Minibinder design against a Caudoviricetes coil containing protein

The target is a coil containing protein from unclassified Caudoviricetes, possibly one domain of it.

Target sequence: MRDSFERKVGIALAEWGWKKDVGEGMIMLLELMVKTQCGRYNSHTETGFLNSMKVMTKAGFPNKLGREFMMHMLYASSNQRPPAFKLMEKNRS

Starting binder: MTEAERKIREKQRRIRDELMEAIDEVRAEGGGKKAKKKVKKRFKKALKAADEEVKAASGEERRLALFLLIEIIVLRFILRELLQ

Here is the predicted structure of the unmutated complex.
Amino acid sequence: MRDSFERKVGIALAEWGWKKDVGEGMIMLLELMVKTQCGRYNSHTETGFLNSMKVMTKAGFPNKLGREFMMHMLYASSNQRPPAFKLMEKNRS
Amino acid sequence: MTEAERKIREKQRRIRDELMEAIDEVRAEGGGKKAKKKVKKRFKKALKAADEEVKAASGEERRLALFLLIEIIVLRFILRELLQ
Repeated sequence: MRDSFERKVGIALAEWGWKKDVGEGMIMLLELMVKTQCGRYNSHTETGFLNSMKVMTKAGFPNKLGREFMMHMLYASSNQRPPAFKLMEKNRS
Repeated sequence: MTEAERKIREKQRRIRDELMEAIDEVRAEGGGKKAKKKVKKRFKKALKAADEEVKAASGEERRLALFLLIEIIVLRFILRELLQ
């Protein structure tokens, strides 16, 4: 997922005119997914970038890829294990 | 760390603790319909509160609030899977 997904982030950033490195682009992707989940408005170019990455359903929820991305980012960001990961460990050792 | 940063981190800790407590309550009650409704409302409230932090914050505080929001979204999904 990581190398192929990161390459796609870079392509989508360039397509929609964002001057961000891939890491910054992944954070922006998270922000846009969250904005959608919270019912907030995304601009035209933000929506284009989000749609290019294909991480959301038409209803505005993360799809399988989007959930995998979010969980990956949570794991990478934490010095302590987030509560979500404790629940996942209990269910899928 | 500033007093403002400490207060924000404490608020985030309380939100996480409240959500985990709500999850534990649902699990202890066997996933009853009333318990599920209560947890759903708590998640909605927590999501709104975390989003207000993202909108109000900048720098590291905004980043922390963003990851709290993502964690809430993932927790909601996991809880839904647990309660099937």

All structures and effects on binding described here are computed, not measured.

The first mutant is Lys55Asp, in the binder's second helix, where the lysine rests against target Arg40. Were the binder to take on this swap, the predicted result would be a large loss of binding. No reliable complex emerges. Aspartate ought to suit a nearby arginine, so the contacts do not explain this.

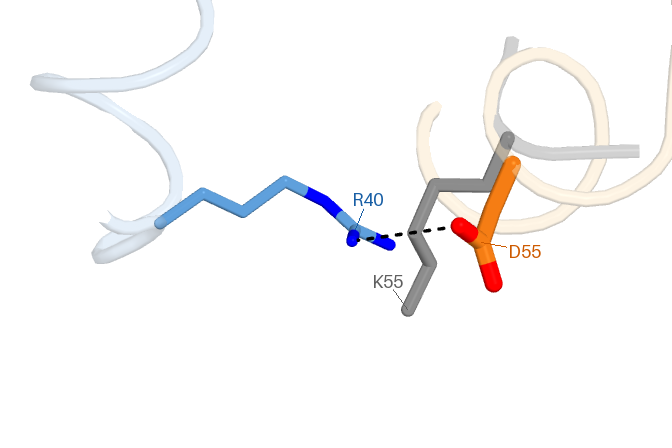
Lys55Asp beside target Arg40, with the old side chain gray, the new one orange and target residues blue. The close-ups each come from a single predicted structure, whose polar contacts are dashed; the description keeps to bonds found in a majority of the models.

Phe67Gln+Val74Tyr alters the third helix, where Phe67 touches target Ile27, Leu30, Met73 and Ser77, and Val74 touches target Met70, Met71 and Leu74. In summary, the prediction is a setback. Gln67 reaches only target Leu74, while Tyr74 meets target Met71 and Ala84. Losing the phenylalanine's hydrophobic packing may be the cost, but the swaps cannot be separated.

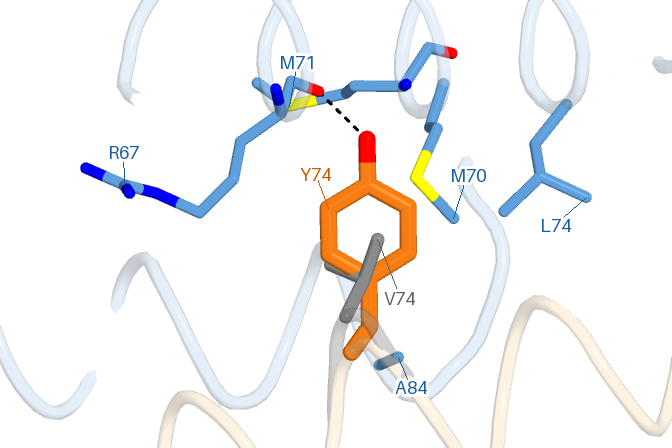
Val74Tyr with target Arg67, Met70, Met71, Leu74 and Ala84.

Leu75Phe+Leu82Tyr replaces third-helix leucines that touch target Ala84 and Asn91, respectively. This pair probably leaves the binder holding the target far less tightly. The model cannot place the mutant with confidence. Either ring could be too bulky for its site.

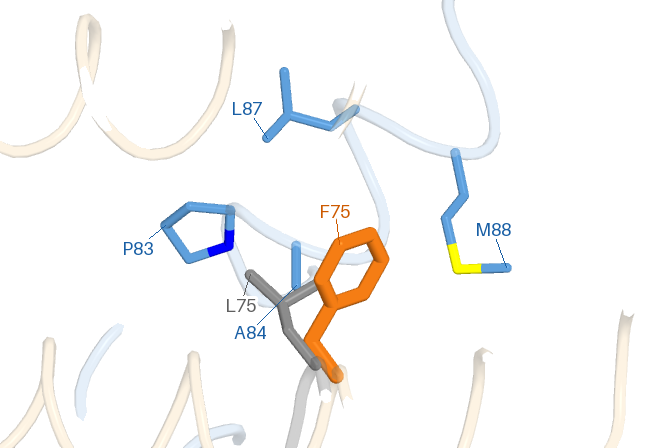
Leu75Phe with target Pro83, Ala84, Leu87 and Met88.

Leu82Lys changes just the leucine near the binder's C-terminus, next to target Asn91. It is predicted to underperform the baseline, the best design so far. The lysine only grazes target Met88 and Arg92, and binder Glu71 loses contact with target Leu74. A positive charge may sit poorly near Arg92.

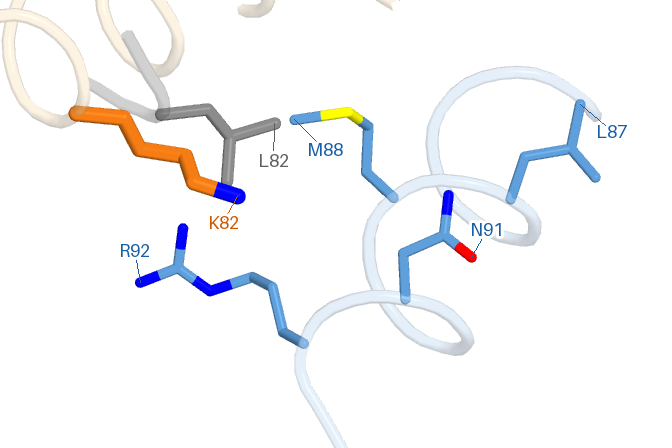
Leu82Lys with target Leu87, Met88, Asn91 and Arg92.

Glu71Ile replaces a mid-helix glutamate lying against target Leu74 and Pro82. Compared with the baseline, its computed binding is much worse. No dependable pose is found. Although these neighbors are nonpolar, the site may need the glutamate's flexibility or polar tip.

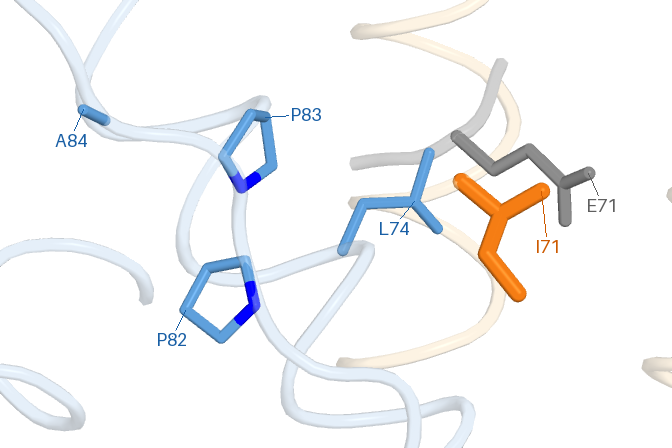
Glu71Ile with target Leu74, Pro82, Pro83 and Ala84.

Ile70Ala+Phe77Met changes an isoleucine touching target Leu30, Met70 and Leu74, and a phenylalanine against target Arg67. With both swaps, the binder would be expected to bind better, and this mutant becomes the baseline. Ala70 keeps only Leu30, while Met77 holds Arg67 and adds target Pro62. Less bulk and more flexibility may let the third helix settle against the target, though neither swap can be credited alone.

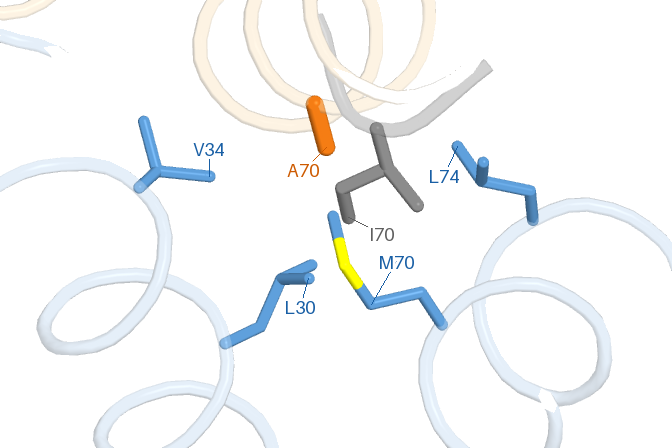
Ile70Ala with target Leu30, Val34, Met70 and Leu74.

Val74Pro replaces a valine that now contacts target Met70, Leu74 and Phe85. The computed verdict is a major setback, with no trustworthy bound structure. Proline lacks the backbone amide hydrogen that a helix needs, and likely distorts the main binding helix.

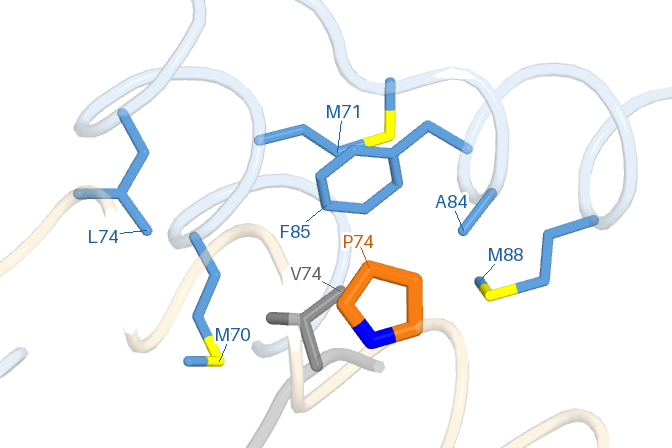
Val74Pro with target Met70, Met71, Leu74, Ala84, Phe85 and Met88.

Leu66Arg falls early in the third helix, where the leucine lies against target Leu30 and Glu31. The swap probably leaves binding far weaker. The model settles on no clear pose. Despite the nearby glutamate, a long, charged side chain seems a poor substitute for compact hydrophobic packing.

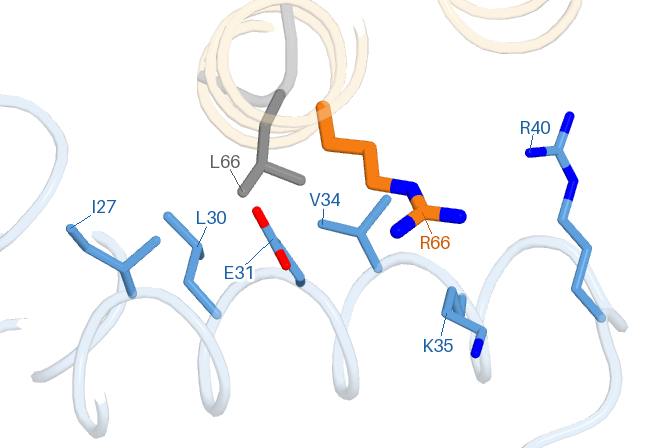
Leu66Arg with target Ile27, Leu30, Glu31, Val34, Lys35 and Arg40.

Arg76Lys replaces a third-helix arginine that hydrogen-bonds to target Gln37. In the prediction it roughly matches the baseline, which stays unchanged. The lysine makes no lasting contact with the target, suggesting that the hydrogen bond contributes little.

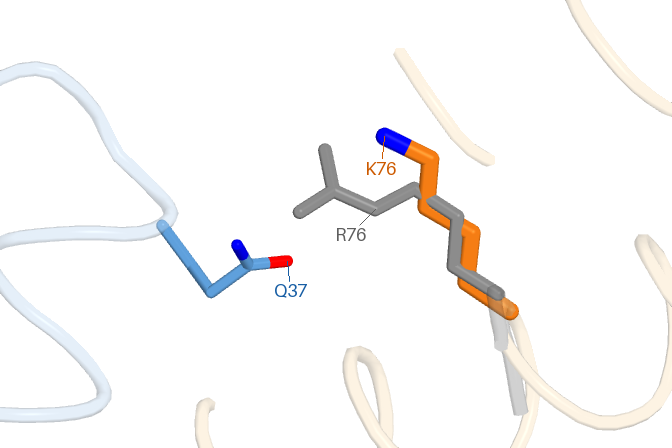
Arg76Lys beside target Gln37.

Arg76Tyr puts an aromatic ring in place of that same partner of target Gln37. Its modelled binding is judged far worse than the baseline's. Tyrosine also makes no lasting contact, and binder Arg62 ends up near target Arg40, a like charge. Since lysine gives up the hydrogen bond harmlessly, the likelier causes are that repulsion or the loss of a flexible, positive side chain.

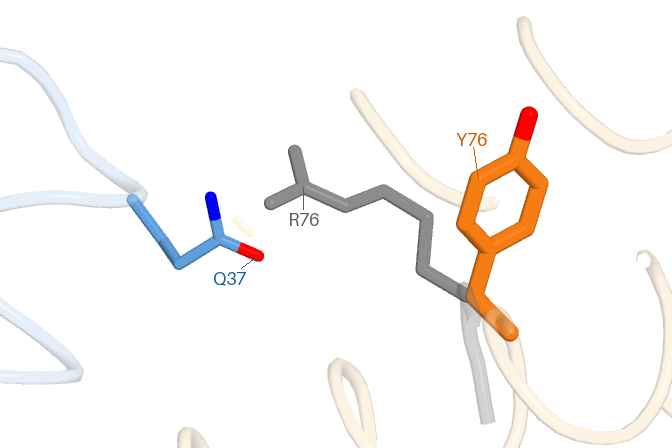
Arg76Tyr beside target Gln37.

Leu66Tyr returns to the leucine against target Leu30 and Glu31. Were the binder to carry this swap, predicted binding would fall sharply. No convincing complex forms. Tyrosine and arginine are both larger and more polar than leucine, which suggests a snug, nonpolar site.

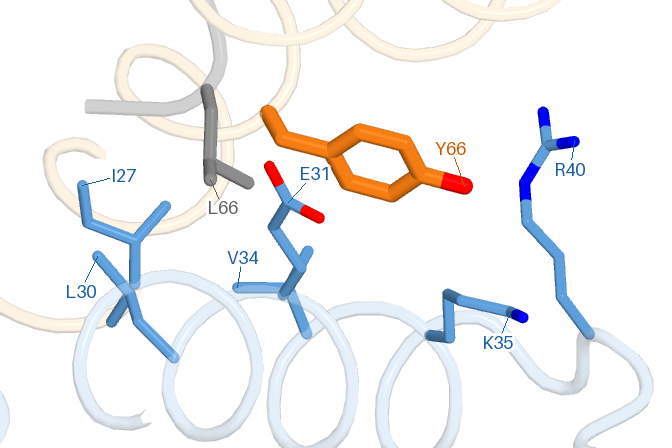
Leu66Tyr with target Ile27, Leu30, Glu31, Val34, Lys35 and Arg40.

Glu71Leu+Glu81Thr removes two glutamates. In this baseline, Glu71 touches target Leu74 and hydrogen-bonds to target Tyr75, while Glu81 has no persistent partner on the target. The pair amounts to a large predicted setback. Leu71 keeps the Leu74 contact but cannot make the hydrogen bond, and Thr81 stays unengaged. Together with Glu71Ile, this points to a need for the glutamate at 71, although Thr81 may contribute.

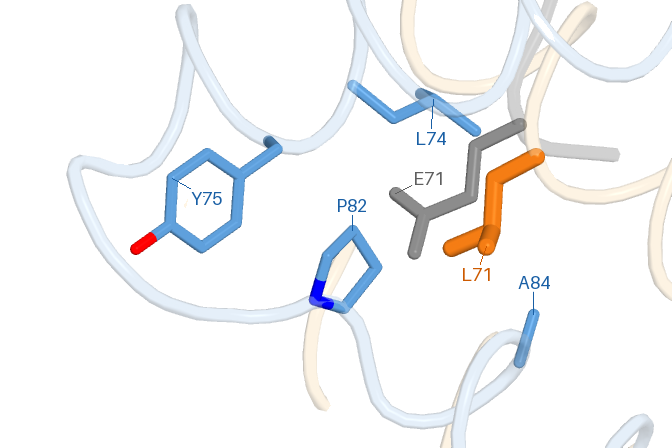
Glu71Leu with target Leu74, Tyr75, Pro82 and Ala84.

Val74Leu lengthens the side chain facing target Met70, Leu74 and Phe85. It probably leaves the binder gripping more tightly, and it joins the baseline. The leucine contacts target Arg67, Met70, Met71, Phe85 and Met88. Binder Ala70 gains target Leu74, while binder Leu47 loses target Cys38. Leucine likely fills this methionine-rich pocket more fully, and it also favors a helix more than valine does.

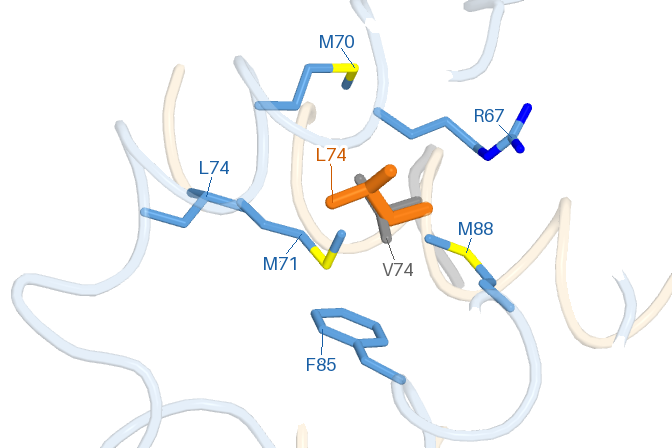
Val74Leu with target Arg67, Met70, Met71, Leu74, Phe85 and Met88.

Lys55Asp comes up again on the updated baseline, where the lysine still rests on target Arg40. The mutant is predicted to fall short of that baseline. This time Asp55 forms a salt bridge with Arg40, and binder Glu81 gains a hydrogen bond to target Asn91. These gains do not explain the outcome. Aspartate's short reach and weak preference for helices might account for both results at this position.

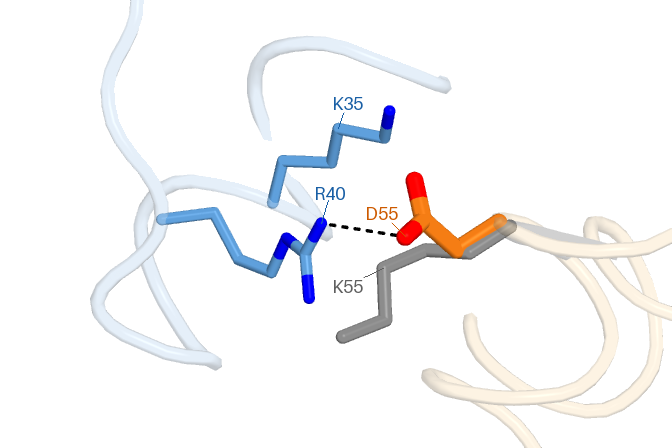
Lys55Asp with target Lys35 and Arg40.

Ile73Asn changes a third-helix isoleucine nestled against target Val34, Gln37 and Met70. Set against the baseline, its computed binding is much worse. Asparagine retains only Gln37. Binder Met77 picks up target Phe61, but binder Leu66 loses target Val34 and binder Arg76 loses its bond to Gln37. A polar amide likely disrupts the hydrophobic center of the interface.

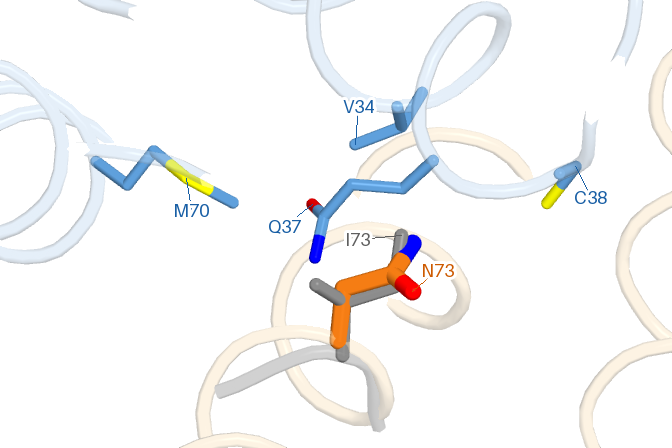
Ile73Asn with target Val34, Gln37, Cys38 and Met70.

Ile78Val shortens a side chain late in the third helix that touches target Ala84, Phe85 and Met88. With this swap, binding is expected to improve, and the mutant becomes the baseline. Valine keeps those partners and adds target Leu87. The smaller side chain may let the helices sit closer together.

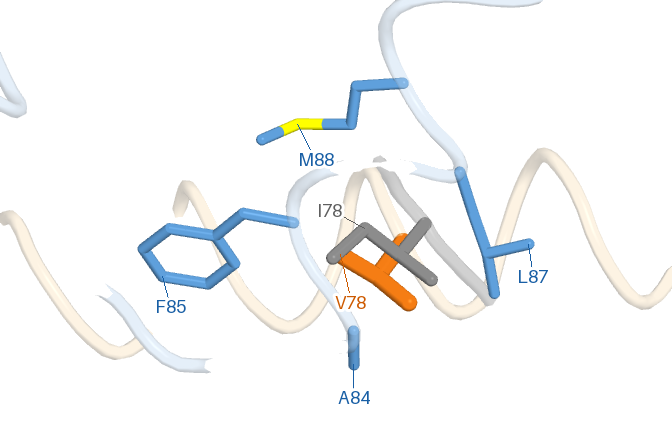
Ile78Val with target Ala84, Phe85, Leu87 and Met88.

The best design overall carries Ile70Ala+Val74Leu+Phe77Met+Ile78Val. Its modelled interface is confident, and it is predicted to bind far better than the starting binder.

Final binder: MTEAERKIREKQRRIRDELMEAIDEVRAEGGGKKAKKKVKKRFKKALKAADEEVKAASGEERRLALFLLAEIILLRMVLRELLQ

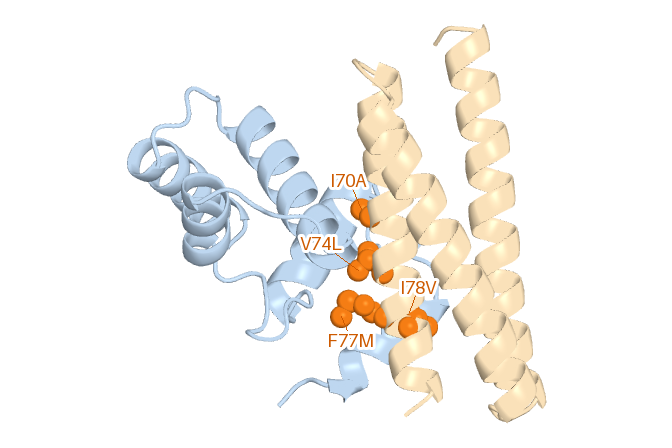
The final complex, with the target pale blue, the binder pale orange and side chains that differ from the start as orange spheres.

For this target, the predictions favor a largely hydrophobic third helix with carefully sized side chains. Binder Leu66, Phe67, Leu69 and Ile73 cover the target surface around Ile27, Leu30, Val34, Cys38 and Met70. Leucine at 74 suits the pocket formed by target Met70, Met71, Phe85 and Met88, and the smaller valine at 78 suits the surface from Ala84 to Met88. Alanine at 70 and methionine at 77 are favored as a pair.

Around this core, the predictions favor keeping binder Glu71 for its hydrogen bond to target Tyr75, lysine over aspartate at 55, arginine or lysine at 76, and leucine over lysine at 82. The final design also retains salt bridges from binder Asp51 to target Arg40 and from binder Arg62 to target Glu31, though neither is tested directly. The swaps to avoid, by these predictions, are proline within the binding helix, large or polar residues at 66, a polar residue at 73, aliphatic residues at 71 and tyrosine at 76.